Variants of a minibinder against a FrmR family regulator

The target is a DNA-binding transcriptional regulator of the FrmR family from Bacillales, or possibly one domain of it.

Target sequence: MVHHEQSDEHKENQHTRHSHHPDSVKKNLASRLNRIEGQIRGIKRMIECDTYCDDVITQIAATQSALNSVSKILLEGHLKGCVIDRIQEGDPEILDEFLTTVQKLMKK

The site is largely helical and lies toward the target's C-terminus. It combines nonpolar residues, including Leu75, Leu79, Ile84, Ile87, Phe98, Leu99, Val102 and Met106, with polar ones such as Lys72, Glu76, Lys80, Gln88 and Asp96.

Starting binder, 84 residues: NRLRELVSSRGRRRLARLFRRLASRISDPADRARLARAGAAVIETLPDDPTGDEIWRTLHRASDDNDVTPFELISHFVAALREQ

The predicted pose of the binder on its target:
Amino acid sequence: MVHHEQSDEHKENQHTRHSHHPDSVKKNLASRLNRIEGQIRGIKRMIECDTYCDDVITQIAATQSALNSVSKILLEGHLKGCVIDRIQEGDPEILDEFLTTVQKLMKK
Amino acid sequence: NRLRELVSSRGRRRLARLFRRLASRISDPADRARLARAGAAVIETLPDDPTGDEIWRTLHRASDDNDVTPFELISHFVAALREQ
């Protein structure tokens, strides 16, 4: 059990990718996600109380907008902290990877 | 430095051509025009050898100015970069 924690971290770091965001960005994202949790609980209560559908859908739209803002902050950090460096290094796959990520956010 | 090459004078002309081609695939004429204007604005105003912050700000400014979503503009801009 003890050797799994130390051994696995050393060996798997080459294949496990991490984001590196400043602590201030992580705090901002956590605060936004805490607020979104409250919005979702609010939607759940509205449905339980048979709240008019248009009002519930309006709240759903507001929650989607809040999640979109979280996604923008993450995408910005990824561009600044990873993507630009990999472009400068000539990584042949980075633009394909980034395009795929952005397209997930555009899903219609 | 690949980024510097991609946004050189030659790179920008190629990006402009590729972006216009990608935008032309949009069926709605108003959406097509808005996206084409936003792409042109990014390509014209992006600094040489830009930082990530400069790229991000340029993309969002062009998105706001031309009433297109940031993700749609970013997606097409990155697709054009990839094809270059």

Every structure and outcome here is computed, not measured. Each variant is made from the best design so far, called the baseline, and compared with it. Edited residues belong to the binder, and the partners they touch belong to the target.

The first variant is Asp53→Leu + Pro70→Asp. Asp53, in helix 4, forms a salt bridge with target Lys80 and lies near the like-charged Glu76, while Pro70, in helix 5, grazes Lys72. The variant scores below the baseline. It cannot be placed reliably on the target, so loss of the salt bridge is only a possible cause.

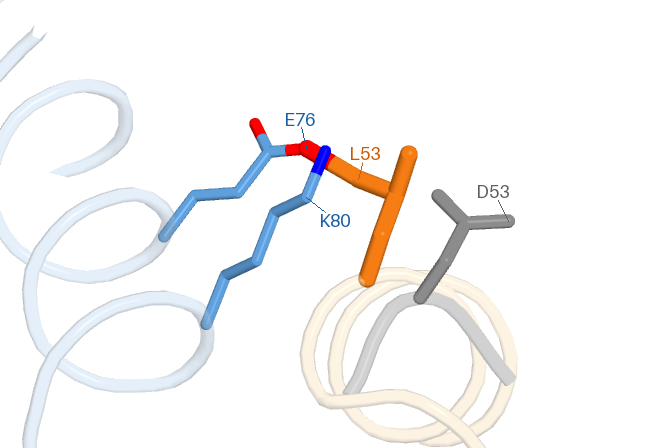
Asp53→Leu beside target Glu76 and Lys80, with the old side chain gray, the new one orange and target residues blue. Throughout, dashed lines are the polar contacts of just the one model drawn; the text follows the consensus of the predictions, so the two can differ.

Asp53→Gln + Ala79→Phe replaces the same aspartate and a helix 5 alanine that rests against target Leu99. The predicted effect is negative, and the binding geometry is uncertain. Glutamine is polar but lacks the charge to pair with target Lys80, and phenylalanine may be too bulky.

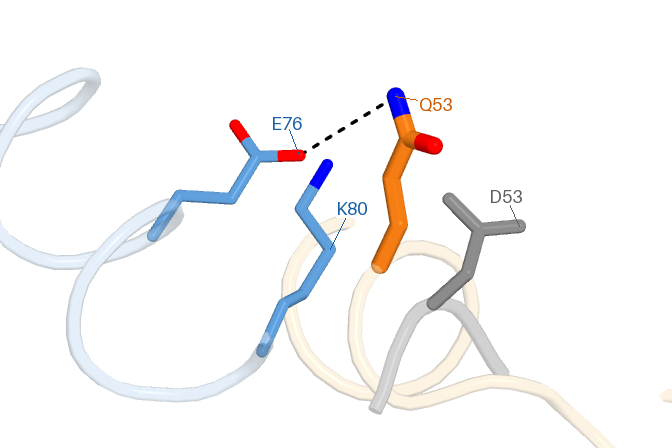
Asp53→Gln with target Glu76 and Lys80.

Ile74→Val + Ser75→Thr alters helix 5 neighbors that contact target Val102 and Met106, respectively. This pair is inferior by the score and yields no dependable complex. Valine may fall short of its partner, or the branched threonine may fit poorly.

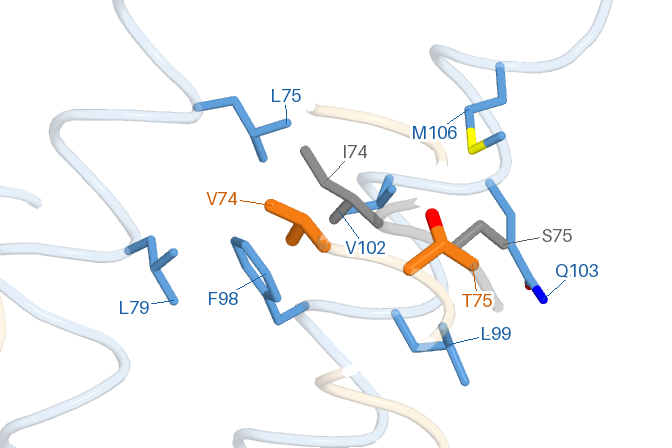
Ile74→Val + Ser75→Thr facing target Phe98, Leu99, Val102 and Met106.

Thr69→Asp + Ser75→Ala changes a loop residue with no steady partner and the serine against target Met106. Predicted affinity is much higher, and both edits enter the baseline. Ala75 keeps the Met106 contact, and Asp69 brushes Met106 and Lys107. Elsewhere, binder Arg2 reaches Gly90 and binder Leu81 reaches Leu95, while binder Asn1 loses its hydrogen bond to Gln88. Alanine favors helices and suits a nonpolar neighbor, and aspartate may complement the target's lysine-bearing tail, so either edit could be responsible.

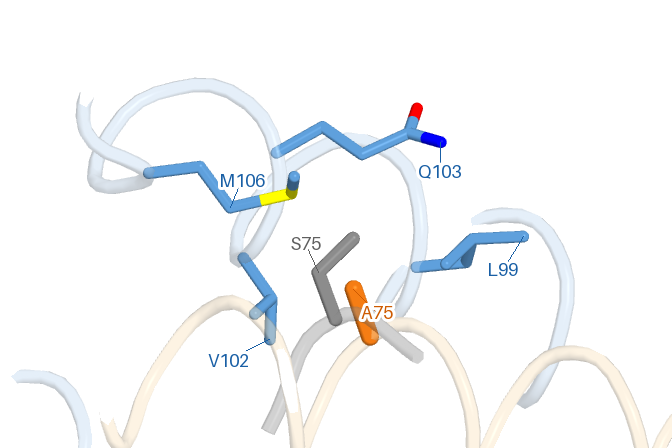
Ser75→Ala with target Leu99, Val102, Gln103 and Met106.

Val7→Leu + His60→Thr edits helices 1 and 4 at positions with no steady target contact. The variant scores far above the baseline and replaces it. Neither new residue holds a contact either, but binder Arg2 and Leu3 gain backbone hydrogen bonds to target Gln88, and binder Leu81 leaves Leu95. The effect may be indirect, through the seating of the helices, although the contacts do not show how.

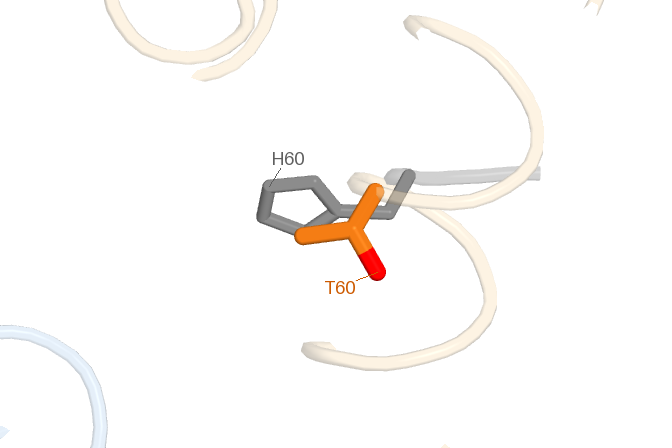
His60→Thr, with no target residue near enough to draw.

In Gly52→Glu + Asp53→Phe, the helix 4 glycine lightly touches target Leu79, Lys80 and Ile84, and the aspartate pairs with Lys80. The combination is computed to be strongly unfavorable, with no trustworthy pose. Crowding at position 52 and the missing charge at 53 are both plausible causes.

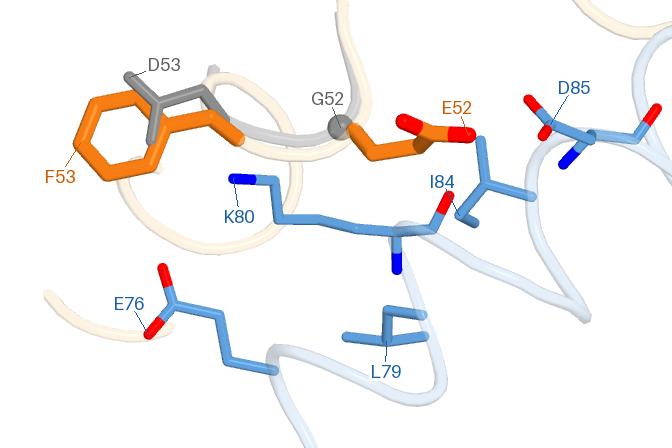
Gly52→Glu + Asp53→Phe near target Glu76, Leu79, Lys80 and Ile84.

Trp56→Arg + Arg82→Lys replaces a helix 4 ring lying against target Leu75, Glu76 and Leu79, and a helix 5 arginine that touches Leu95 and forms a salt bridge with Asp96. Predicted affinity is much lower, and the binder's placement is unresolved. Since lysine preserves the charge at 82, the likelier cost is trading a broad ring for a charged group beside two leucines.

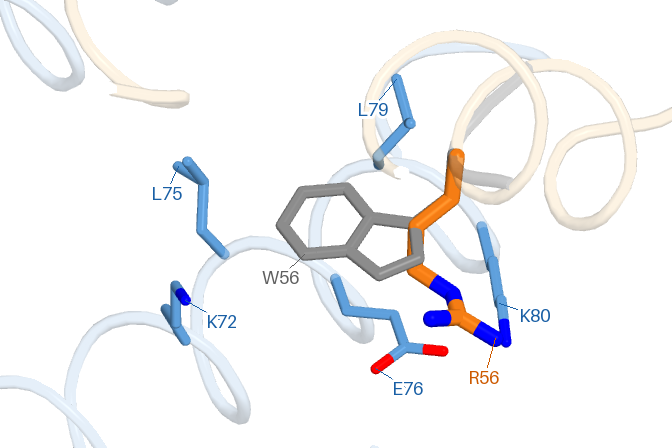
Trp56→Arg laid onto the baseline pose, with target Leu75, Glu76 and Leu79.

Val42→Ile + Val78→Ala involves a helix 3 residue without a steady partner and a helix 5 valine nestled against target Leu95, Phe98 and Leu99. The score is essentially unchanged, and the baseline stays. Ala78 retains only Phe98. The binder's first three residues rearrange their contacts with target Gln88, and binder Phe71 gains Asn68. These shifts may offset the lost packing, or the valine may contribute little.

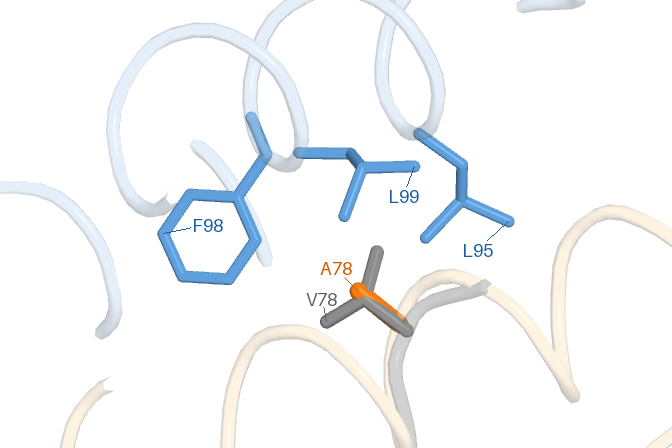
Val78→Ala with target Leu95, Phe98 and Leu99.

Next comes Arg2→Lys + Ile55→Glu. Arg2 contacts target Ile87, Gln88 and Gly90, and Ile55, in helix 4, leans on Leu79 and Ile84. The predicted effect is strongly negative. No reliable contacts emerge, but placing a carboxylate against two nonpolar residues is probably costly.

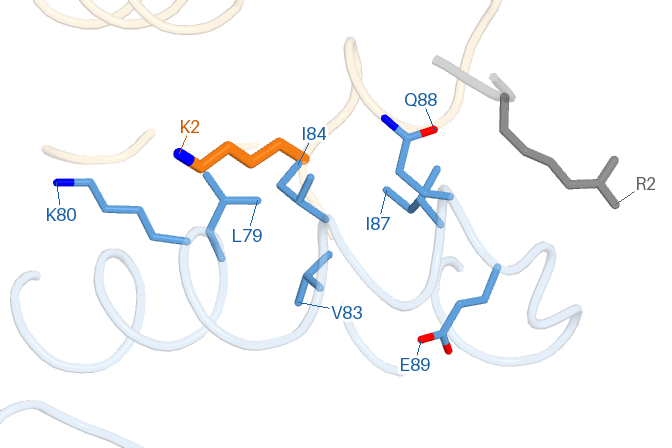
Arg2→Lys laid onto the baseline pose, near target Ile84, Ile87 and Gln88.

Arg2→Thr + Trp56→Arg changes the arginine beside target Gln88 and the ring over Leu75 and Leu79. It scores far below the baseline and has no well-defined pose. Both variants carrying Arg56 fare alike, which suggests that the tryptophan matters, though neither isolates it.

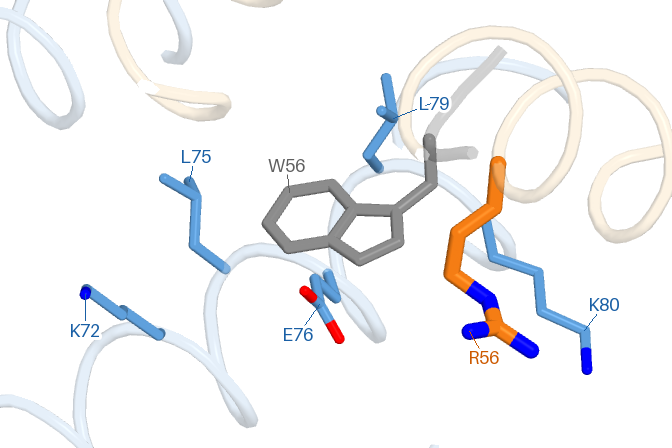
Trp56→Arg with target Lys72, Leu75, Glu76 and Leu79.

Trp56→His + Phe71→Gln edits two aromatics that share target Leu75. Phe71, in helix 5, also meets Lys72, Leu105 and Met106. The variant is far inferior by the score, and its docking is uncertain. Smaller, more polar side chains presumably cover this hydrophobic surface poorly.

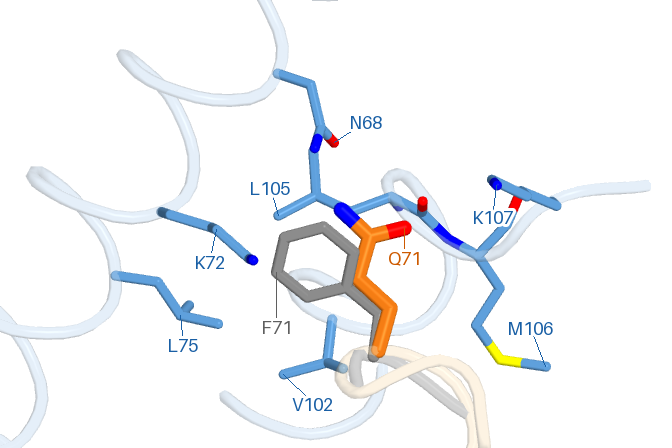
Phe71→Gln laid onto the baseline pose, with target Lys72, Leu75, Leu105 and Met106.

Pro70→Leu + Glu72→Arg replaces the proline grazing target Lys72 and a helix 5 glutamate lying against Met106. The predicted effect is positive, and both edits are carried forward. Leu70 makes fuller contact with target Lys72, while binder Arg72 only skims Met106, Lys107 and Lys108. Leucine against the lysine's aliphatic stem may explain the gain. Charge pairing with the target does not, since the new arginine sits near lysines.

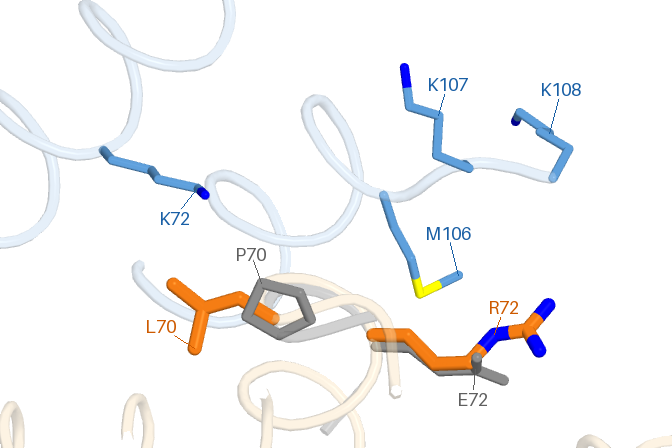
Pro70→Leu + Glu72→Arg with target Lys72, Met106, Lys107 and Lys108.

Asp53→Ile + Ala79→Ile changes the partners of target Lys80 and Leu99. Predicted affinity is lower. Each isoleucine keeps the same neighbor, but the salt bridge to Lys80 is gone. Binder Ile74 gains Phe98, and binder Arg82 loses its packing against Asp96. Nonpolar contact seems a poor substitute for the charge pair, consistent with the earlier edits at 53, though bulk at 79 may also count.

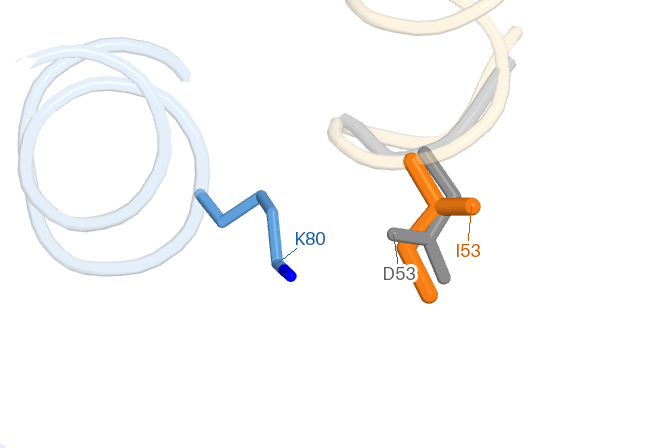
Asp53→Ile beside target Lys80.

In Phe71→Glu + Ala75→Trp, the phenylalanine sits among target Ser71, Lys72, Leu75, Leu105 and Met106, and the alanine lightly touches Leu99, Val102, Gln103 and Met106. The pair is computed to be unfavorable. Trp75 presses against all four neighbors and hydrogen-bonds to the Leu99 backbone, but Glu71 retains only Leu105 and Met106. Binder Asp53, Ile55 and Val78 lose some packing, while Trp56 and Ile74 gain some. The new ring may displace the binder or fail to repay the loss of Phe71.

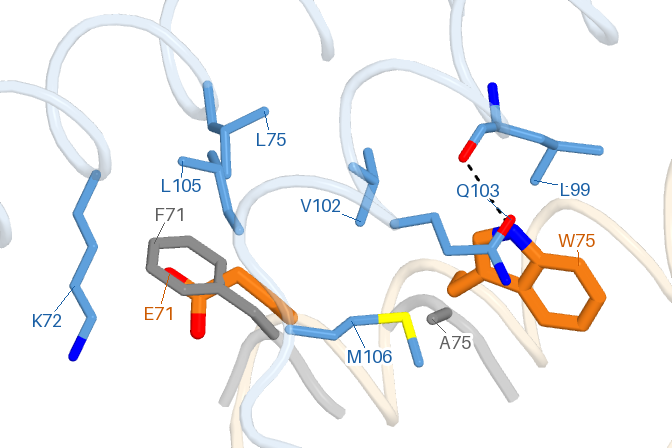
Phe71→Glu + Ala75→Trp with target Leu75, Leu99, Val102, Leu105 and Met106.

Leu3→Tyr + Gly52→Tyr alters two residues near target Ile84. Leu3 also lies against Ile87 and has a backbone hydrogen bond to Gln88. The variant scores far below the baseline, with no credible placement. There may be too little room here for two large rings.

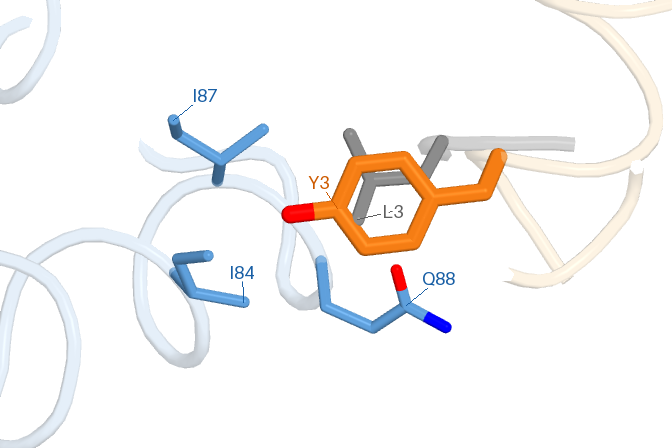
Leu3→Tyr with target Ile84, Ile87 and Gln88.

Asp53→Leu + Asp69→Phe replaces the aspartate paired with target Lys80 and the one brushing Met106 and Lys107. The predicted effect is strongly negative, and the complex is poorly defined. Removing two negative charges near target lysines is a reasonable explanation.

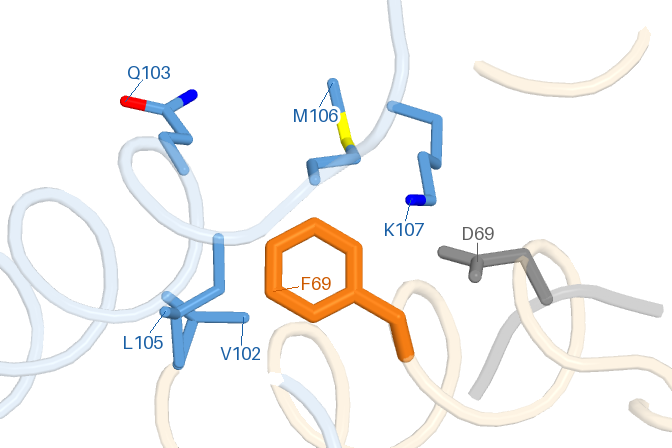
Asp69→Phe laid onto the baseline pose, near target Met106 and Lys107.

Gly52→Trp + Asp69→Trp edits two light contacts, one with target Leu79, Lys80 and Ile84, the other with Met106 and Lys107. Predicted affinity is far lower. Trp52 settles against Leu79 and Ile84, Trp69 has no steady partner, and binder Asp67 gains contact with Asn68 and a salt bridge with Lys72. However, binder Arg2 and Leu3 lose their hydrogen bonds to Gln88, suggesting that bulk at 52 pushes helix 1 aside.

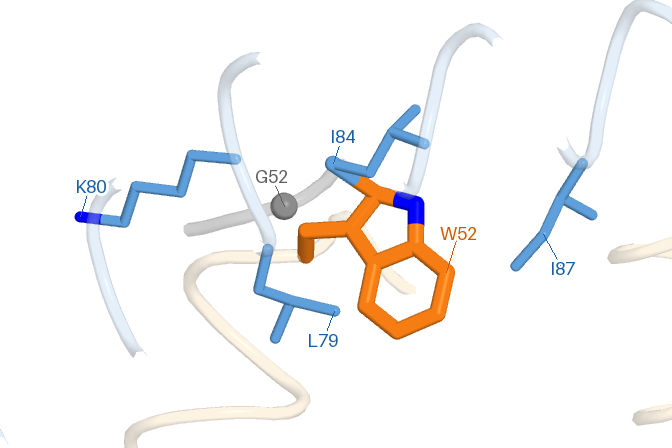
Gly52→Trp with target Leu79, Lys80, Ile84 and Ile87.

Leu3→Ser + Gly52→Trp changes the same glycine and shortens the leucine that meets target Ile84, Ile87 and Gln88. It is far inferior by the score. Trp52 reaches Leu79, Ile84 and Ile87, but Ser3 holds no contact. Binder Arg2 loses its bond to Gln88, and binder Asp53 and Ile55 lose packing against Lys80 and Leu79. The tryptophan apparently cannot stand in for the leucine.

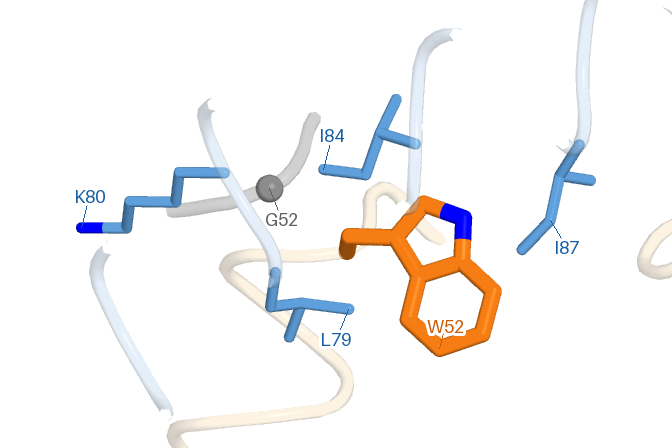
Gly52→Trp facing target Leu79, Ile84 and Ile87.

Gly52→Trp + Ile74→Leu combines the glycine edit with a change to the isoleucine on target Val102. The result is computed to be strongly unfavorable. Trp52 again contacts Leu79, Ile84 and Ile87, and Leu74 touches both Phe98 and Val102, yet binder Arg2 and Leu3 lose their bonds to Gln88. Every Trp52 variant disturbs this anchor, making the tryptophan the likely common cause.

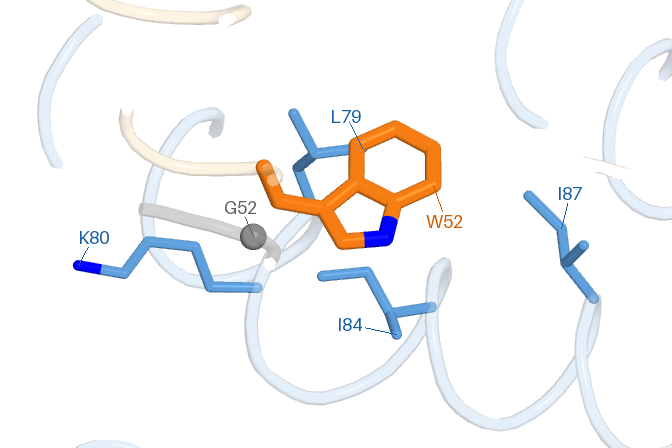
Gly52→Trp beside target Leu79, Lys80, Ile84 and Ile87.

The best design overall carries Val7→Leu + His60→Thr + Thr69→Asp + Pro70→Leu + Glu72→Arg + Ser75→Ala. It scores far above the start, and its interface is predicted with confidence.

Final sequence: NRLRELLSSRGRRRLARLFRRLASRISDPADRARLARAGAAVIETLPDDPTGDEIWRTLTRASDDNDVDLFRLIAHFVAALREQ

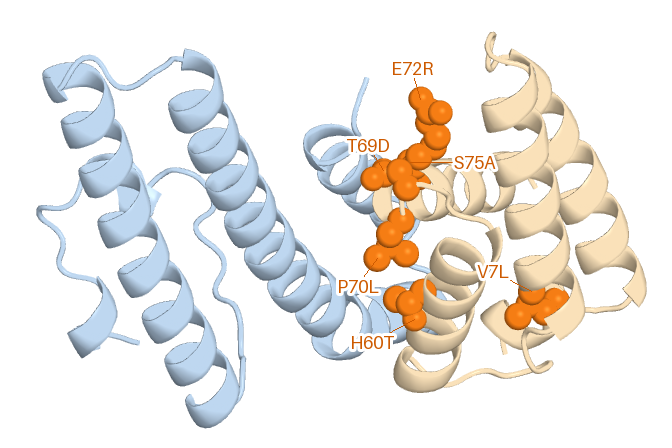
The final complex, with the target pale blue, the binder pale orange and side chains that differ from the start as orange spheres.

Against this target, the predictions favor a hydrophobic center with polar anchors around it. Binder Trp56 and Phe71 supply aromatic rings around target Leu75, and binder Leu3, Ile55 and Ile74 supply aliphatic contacts with target Ile87, Ile84, Leu79 and Val102. The anchors are an acid at binder position 53 for Lys80, an arginine at 82 for Asp96, and backbone hydrogen bonds linking positions 2 and 3 to Gln88. The binder combinations Asp69 with Ala75, Leu7 with Thr60, and Leu70 with Arg72 are also favored, and position 78 appears to tolerate alanine. Because all edits come in pairs, single-position preferences remain inferences. With that limit, the predictions argue against bulk at binder position 52, uncharged residues at 53, and polar or charged replacements at 3, 55, 56 and 71.